Editing a minibinder against a bacterial methyltransferase

A tyrosine on one of the target's helices sits at the heart of this binding site, with a histidine and two arginines for neighbors. The target is a putative methyltransferase from bacteria, and the binder is a 78-residue minibinder. All structures here are computed, and so is every verdict on whether an edit helps, hurts or preserves binding.

Target sequence: MPHSHDRQAGADNTYAAVFDAVRRIPAGRVTTYGRIARLIGRPRAARQVGYAMHRCPSGLPWHRVINAQGRISLPAASTAALAQRRRLEEEGVVFIGGKVDLDRFGWPDRD

Starting binder: QEEVFSEDTLEAVAEQMGGIAGPALARKMKRAIKSPRKRRRINRAANEDADLFDDYFEEGLSPRQARRLERSFMRAMQ

This is the structural model for those sequences.
């Protein structure tokens, strides 16, 4: 039974679970909002993972989370998107045409 | 439930719309969220559009879906 924000405890538990999953993403790998949602046992809650990204403490590797198309979801020309791409490239992630090959760089391996 | 999402969550939704439809929409939404009436309408729109946000994060959106989502929030802010 999904309670979006009609119960305060539900939102807090989801954010904490998301942050725990994000902490586990290895350097040089990426994941998607949907893969995190499945990891935390909420396979239809990818949007809540995306929302949590903008509230994440700065010390977590949020730069390793991208969308299901293999693209950084921020506007492509934005300073934030360019910074995220640079951080991923410094970790060895390769972009071709603005996309990351999720079969090669995706984490966790396909379920 | 008129306020399914907290103000902090709606600000995150606004930032996601900046990636989907452009930074001008994000700025408009962040301003509108400060108004209790517009915040409730944005909250309702975000809840009604939840499947499109799930699609966005899991599979991406077609340009038509992205425009539909943008129009939904523009209507909420009128």
């Amino acid at each position: 039974m999904p309670h979006s924000h009609d119960r305060q405890a539900g939102a807090d538990n989801t954010y904490a679970a998301v942050f725990d999953a994000v902490r586990r993403i290895p350097a040089g790998r990426v994941t998607t909002y949907g893969r995190i949602a499945r990891l935390i046992g909420r396979p239809r809650a990818a949007r809540q993972v995306g929302y949590a990204m903008h509230r994440c403490p700065s010390g977590l590797p949020w730069h390793r989370v991208i969308n299901a198309q293999g693209r950084i979801s921020l506007p492509a020309a934005s300073t934030a998107a360019l910074a995220q791409r640079r951080r991923l490239e410094e970790e060895g992630v390769v972009f071709i045409g603005g996309k990351v090959d999720l079969d090669r760089f995706g984490w966790p391996d396909r379920d | 439930q008129e306020e399914v999402f907290s103000e902090d969550t709606l600000e995150a939704v606004a930032e996601q719309m900046g990636g989907i439809a452009g930074p001008a929409l994000a700025r408009k939404m962040k301003r509108a969220i400060k108004s209790p009436r517009k915040r409730r309408r944005i909250n309702r729109a975000a809840n009604e559009d939840a499947d499109l946000f799930d699609d966005y994060f899991e599979e991406g959106l077609s340009p038509r879906q992205a425009r539909r989502l943008e129009r939904s929030f523009m209507r909420a802010m009128q």

That tyrosine is the target's Tyr51, and two binder helices meet over it. Helix 1 brings Thr9, Ala12 and Val13 against it and also reaches the target's His54 and Arg55. Helix 3 adds Phe53 and Phe57, while its Asp54 forms a salt bridge with the target's Arg47. Each step edits the current lead, meaning the best design so far.

Once p.Val13Ala is made in helix 1, the predicted interaction with the target is undermined. Val13 rests against the target's Tyr51, and with alanine the binder cannot be placed reliably. Trimming the side chain probably removes nonpolar support for the ring, and valine stays.

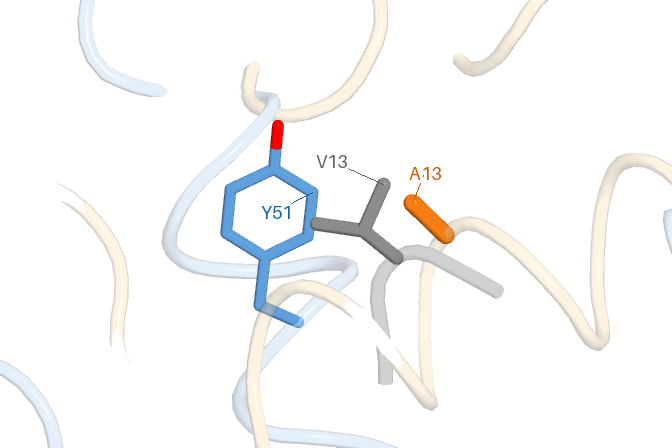
Close-up of p.Val13Ala, with the old side chain in gray, the new one in orange and the target's Tyr51 in blue. These views use one predicted model apiece and draw its polar contacts as dashes; some don't hold up in repeat predictions, and the text doesn't count them.

The p.Gln1Asn variant is predicted to be about as good a binder as the current lead. Gln1, at the binder's tip, only grazes the target's Asp6, and the shorter asparagine finds no lasting partner. There seems to be little at stake here, and the edit is not kept.

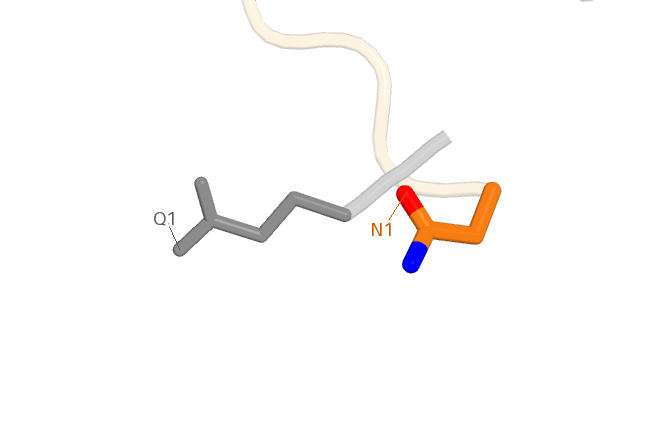
Close-up of p.Gln1Asn, with no target residue near enough to draw.

For p.Gln16Tyr, the expected effect on affinity is beneficial. Gln16, in helix 1, leans on the target's His54 and hydrogen bonds to it. Tyrosine instead lies against the target's Gly50 and hydrogen bonds to its backbone. Glycine has no side chain, which plausibly leaves room for a ring to come close. This variant becomes the current lead.

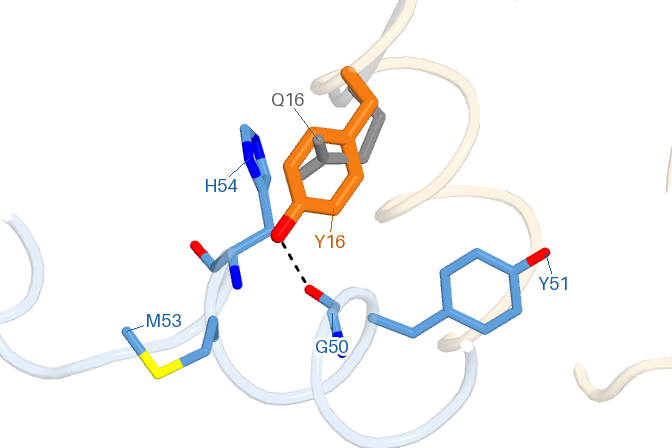
The p.Gln16Tyr edit beside the target's Gly50, Tyr51, Met53 and His54.

The binder with p.Glu15Met is predicted to outbind the current lead. Glu15, also in helix 1, hydrogen bonds to the target's His54, whereas methionine reaches the target's Leu74. A flexible, oily side chain suits leucine and should be easier to draw out of water than a charged one. Met15 is carried forward alongside Tyr16.

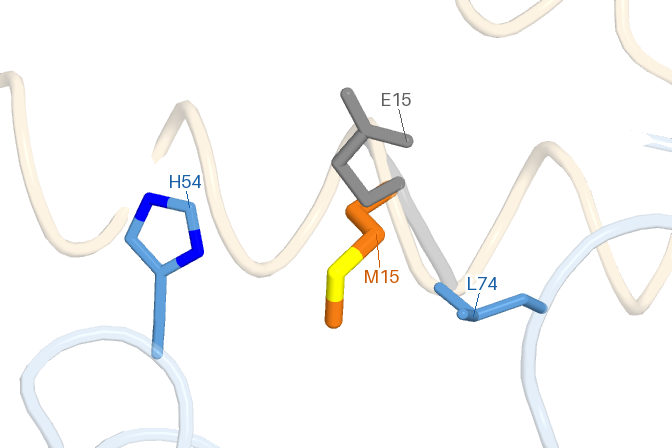
The p.Glu15Met edit with the target's His54 and Leu74.

With p.Phe5Val/p.Tyr16Asp, the modelled grip on the target loosens sharply. The binder's Phe5, in a loop, only brushes the target's Arg47 and Tyr51, but Tyr16 by now lies against the target's Tyr33, Gly50 and Ser73. The variant has no dependable placement. Losing the tyrosine ring may matter, although the two edits cannot be separated, and both are dropped.

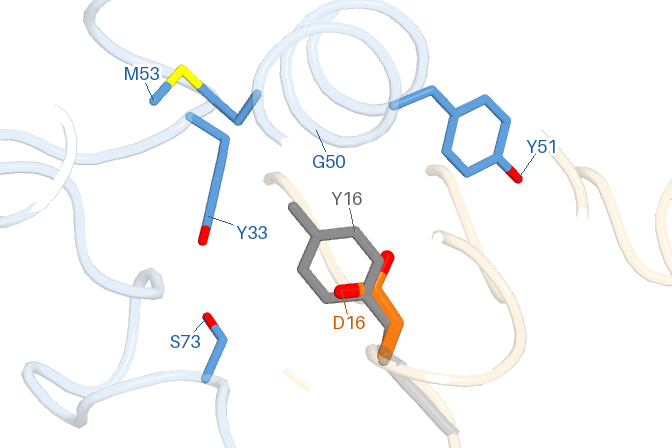
The p.Tyr16Asp edit among the target's Tyr33, Gly50, Tyr51 and Ser73.

If p.Tyr16Phe is made, the binder is expected to bind worse. Phenylalanine touches the target's Gly50 and Tyr51, but it lacks tyrosine's hydrogen bond to the Gly50 backbone and its contacts with the target's Tyr33 and Ser73. Only a hydroxyl separates the two side chains, so that group probably helps seat a ring at this position. Tyr16 is retained.

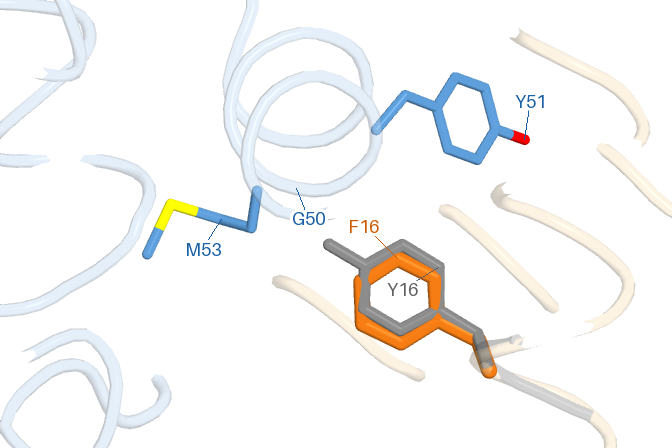
The p.Tyr16Phe edit near the target's Gly50, Tyr51 and Met53.

Once p.Thr9Ile/p.Asp54Asn is made, the computed interaction weakens. In helix 1, isoleucine meets the target's Tyr51 just as threonine does. In helix 3, asparagine stays against the target's Arg47 and hydrogen bonds to the target backbone at Arg44, Ala46 and Arg47, but being neutral it gives up the salt bridge. The lost charge is a reasonable suspect, though this step does not isolate it. Neither edit is kept.

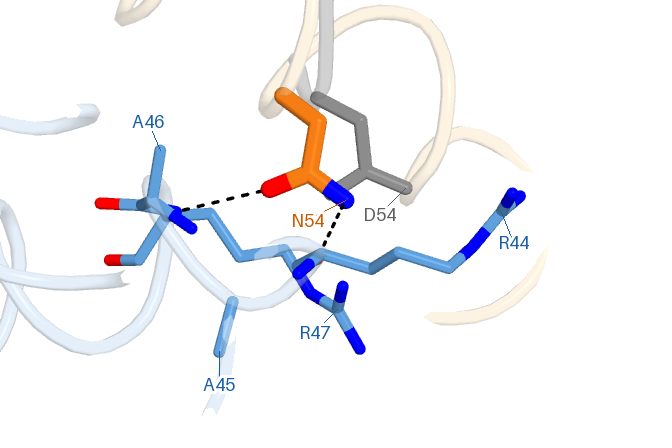
The p.Asp54Asn edit beside the target's Arg44, Ala45, Ala46 and Arg47.

The p.Met15Asn variant is predicted to be a worse binder than the current lead. Methionine's contact with the target's Leu74 disappears, and asparagine merely skims the target's Ser73 and Pro75. It is probably too short and polar to cover the leucine, so Met15 remains.

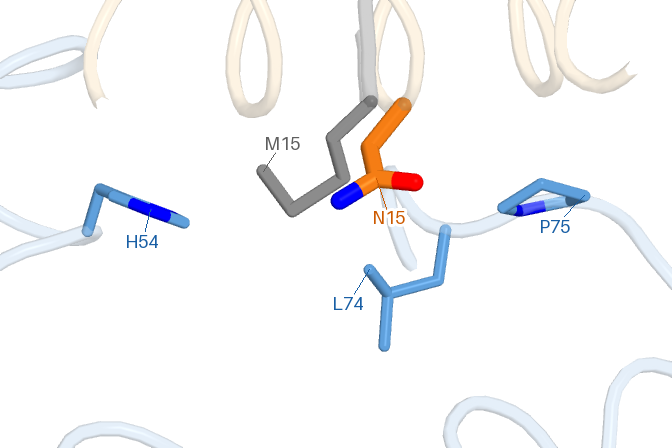
The p.Met15Asn edit with the target's His54, Leu74 and Pro75.

For p.Phe57Met, the expected effect on affinity is severely detrimental. Phe57 projects from helix 3 and nestles among the target's Tyr33, Ala46, Arg47 and Gly50. With methionine, no convincing bound arrangement emerges. Both side chains are nonpolar, which suggests that this spot also calls for the breadth and rigidity of a ring. The edit is discarded.

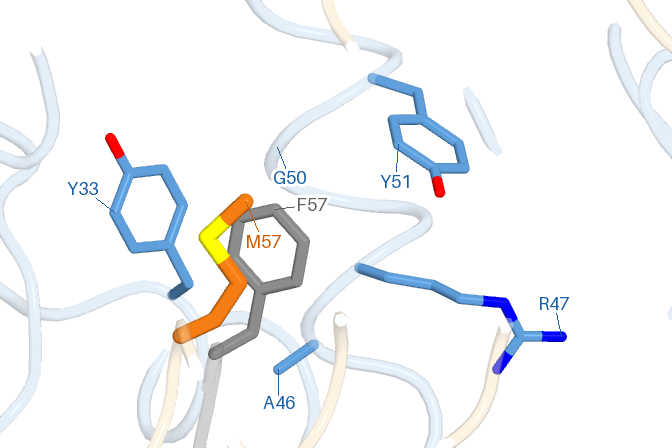
The p.Phe57Met edit among the target's Tyr33, Ala46, Arg47, Gly50 and Tyr51.

The binder with p.Gly18Ile/p.Phe57Val is predicted to underperform the current lead by a wide margin. In helix 1, Gly18 hardly reaches the target's Pro75, and isoleucine makes no stable contact. Val57 still meets the target's Tyr33, Ala46 and Arg47 and gains a backbone hydrogen bond with its Ala68, but no longer reaches its Gly50. The binder also shifts, taking Met15 off the target's Leu74. This fits a need for the ring at position 57, though Ile18 may contribute. Both edits are dropped.

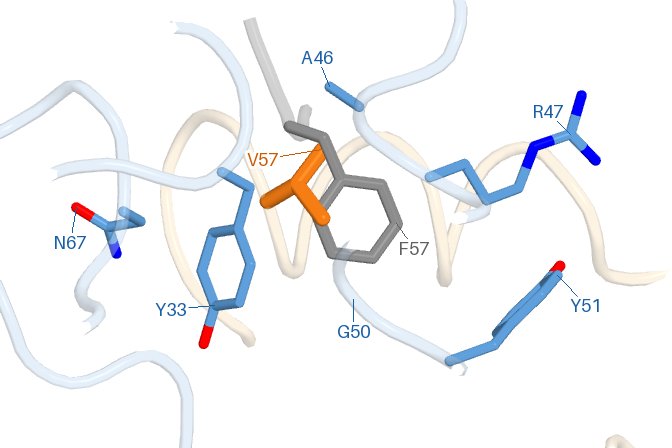
The p.Phe57Val edit with the target's Tyr33, Ala46, Arg47 and Gly50.

With p.Tyr16Glu, the modelled grip loosens. Glutamate leaves tyrosine's patch around the target's Gly50 and hydrogen bonds to the target's His54. The binder resettles, gaining a hydrogen bond from Thr9 to the target's Tyr15, while Met15 and Phe57 part from the target's Leu74 and Ala46, respectively. The gains apparently fall short of the losses, and the current lead stands.

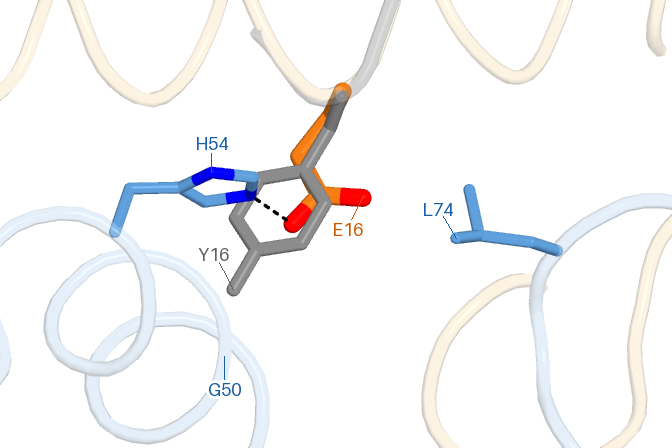
The p.Tyr16Glu edit near the target's Gly50, His54 and Leu74.

If p.Met15Asp is made, the binder is expected to bind less well. Aspartate trades the contact with the target's Leu74 for a hydrogen bond to its His54, much like the earlier glutamate. Methionine stays, having now ranked above three polar side chains, which points to a preference for nonpolar contact here.

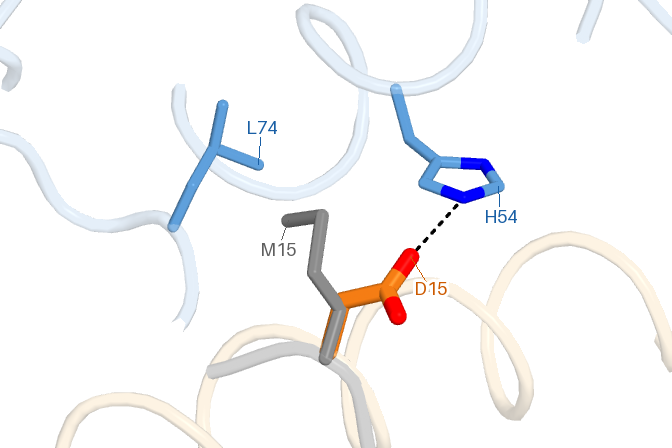
The p.Met15Asp edit beside the target's His54 and Leu74.

Once p.Tyr16Thr/p.Gly60Lys is made, the predicted interaction is badly undermined. Tyr16 hydrogen bonds to the target's Gly50 backbone, while Gly60, in the loop after helix 3, lightly touches the target's Ala68 and Gln69. The variant's position on the target is uncertain. The cause could be the lost ring, the loss of a flexible glycine at the helix end, or both, and neither edit goes forward.

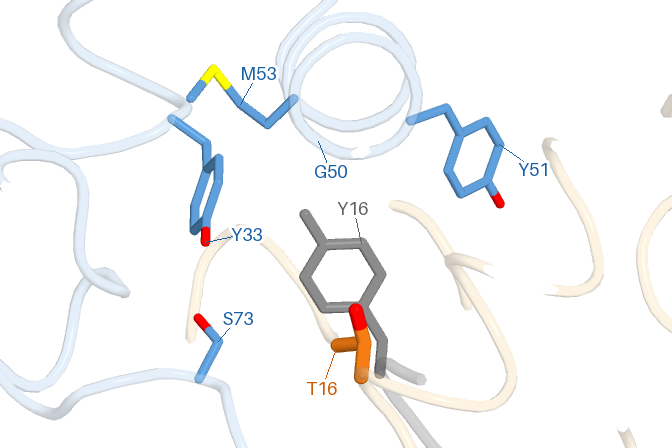
The p.Tyr16Thr edit among the target's Tyr33, Gly50, Tyr51 and Ser73.

The p.Asp54Tyr variant is predicted to be a far worse binder than the current lead. The binder's Asp54 pairs with the target's Arg47, and with tyrosine there is no trustworthy model of the complex. Like asparagine, tyrosine removes the charge, and its bulk may also crowd the nearby target backbone. Aspartate is retained.

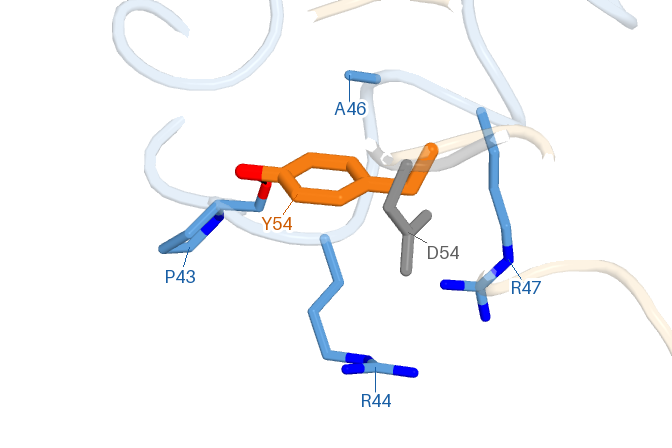
The p.Asp54Tyr edit with the target's Pro43, Arg44, Ala46 and Arg47.

For p.Tyr16Val/p.Gly19Asp, the expected effect on affinity is beneficial. Valine gives up tyrosine's contacts around the target's Gly50 and sits against its Tyr51 and His54. One turn along helix 1, Gly19 only skirts the target loop from Ser73 to Pro75, whereas aspartate presses on Leu74 in that loop and hydrogen bonds to the target's His54.

The binder shifts as well. Met15 moves from the target's Leu74 to its His54, Thr9 hydrogen bonds to the target's Tyr15, and Phe53 meets the target's Tyr51. Similar changes accompany p.Tyr16Glu, but here Asp19 takes over the leucine contact, which may explain part of the difference. Neither edit can be credited alone, and together they form the new current lead.

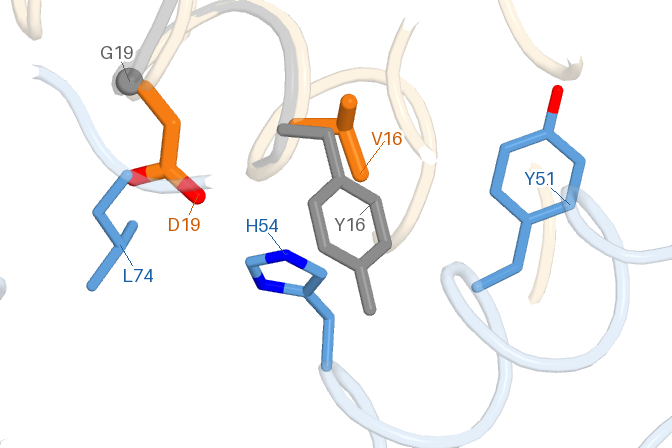
The p.Tyr16Val/p.Gly19Asp edits beside the target's Tyr51, His54 and Leu74.

The binder with p.Thr9Glu/p.Glu59Ser is predicted to underperform the current lead. Glu9 loses threonine's hydrogen bond to the target's Tyr15 and only grazes that residue and the target's Arg55. Ser59 sits more firmly against the target's Gln69 than glutamate does, yet its helix 3 neighbors Phe57 and Glu58 come off the target's Ala46. Either edit could be responsible, and both are set aside.

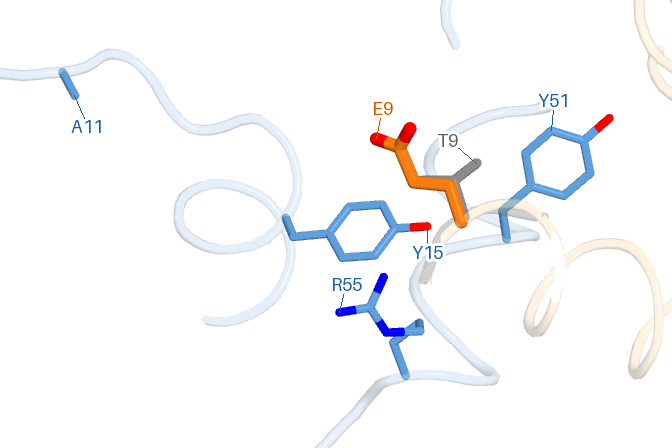
The p.Thr9Glu edit near the target's Ala11, Tyr15, Tyr51 and Arg55.

With p.Glu11Asp/p.Ala50Trp, the modelled grip loosens. Glu11 in helix 1 forms a salt bridge with the target's Arg55, which aspartate seems too short to maintain. In helix 3, tryptophan touches the target's Arg47 as alanine already does, while the binder's Tyr56 loses its contact with the target's Ser73. Shorter reach, added bulk or both may be at fault, and neither edit is kept.

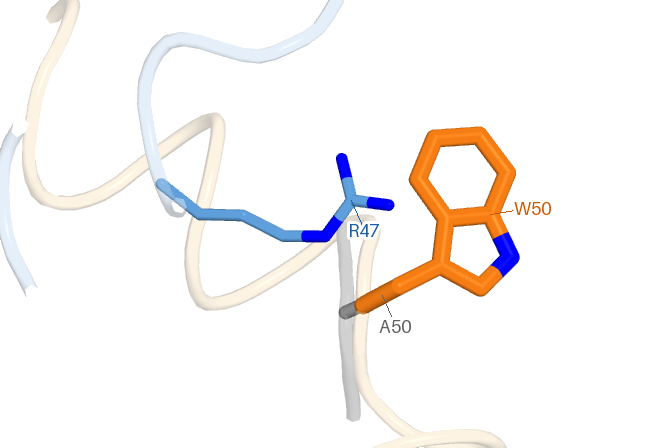
The p.Ala50Trp edit with the target's Arg47.

If p.Ser6Trp is made, the binder is expected to bind far worse. Ser6, in the loop before helix 1, has no consistent target partner. Tryptophan reaches the target's Asp12, but Val16 loses the target's Tyr51 and Phe57 loses the target's Ala46. A contact at the edge may be disturbing the center, though the contacts do not fully explain so large a drop. Serine stays.

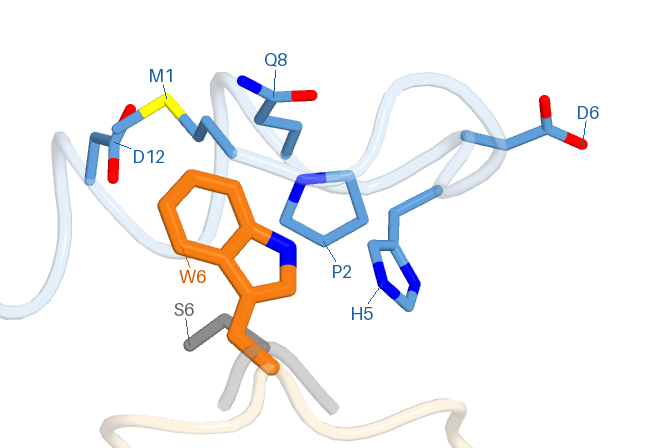
The p.Ser6Trp edit near the target's His5, Asp6, Gln8 and Asp12.

The best design overall carries p.Glu15Met/p.Gln16Val/p.Gly19Asp relative to the start. It is predicted to bind far better than the starting binder, and its interface is modelled with confidence.

Final binder: QEEVFSEDTLEAVAMVMGDIAGPALARKMKRAIKSPRKRRRINRAANEDADLFDDYFEEGLSPRQARRLERSFMRAMQ

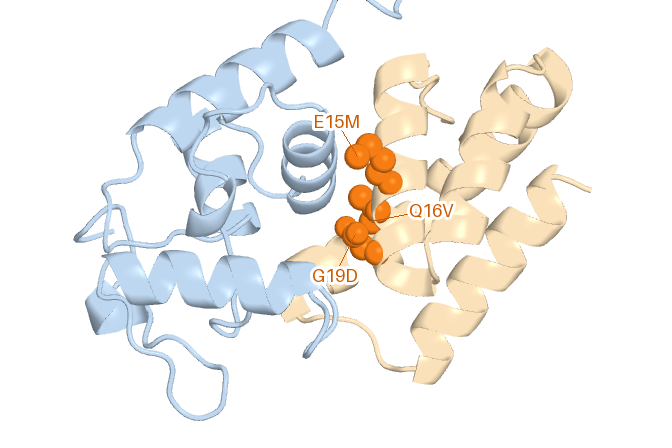
The whole final complex, with the target in pale blue, the binder in pale orange and the side chains that differ from the start as orange spheres.

Against this target, the predictions favor nonpolar cover for the target's Tyr51, supplied by the binder's Ala12, Val13, Val16, Phe53 and Phe57. They favor acidic partners for the flanking arginines, with the binder's Asp54 at the target's Arg47, and its Asp8 and Glu11 at the target's Arg55. Binder position 15 does best with a long nonpolar side chain, and Thr9 offers a hydrogen bond to the target's Tyr15. Binder position 16 has two favored options: tyrosine reaching the target's Gly50 backbone or, better, valine together with Asp19 around the target's His54.

The predictions argue against shrinking the binder's Val13, replacing the ring of Phe57, removing the charge of Asp54, making position 15 polar or putting a bulky ring at position 6. They also caution against judging an edit by one new hydrogen bond, since several variants gain one and still rank lower as packing or a salt bridge slips away.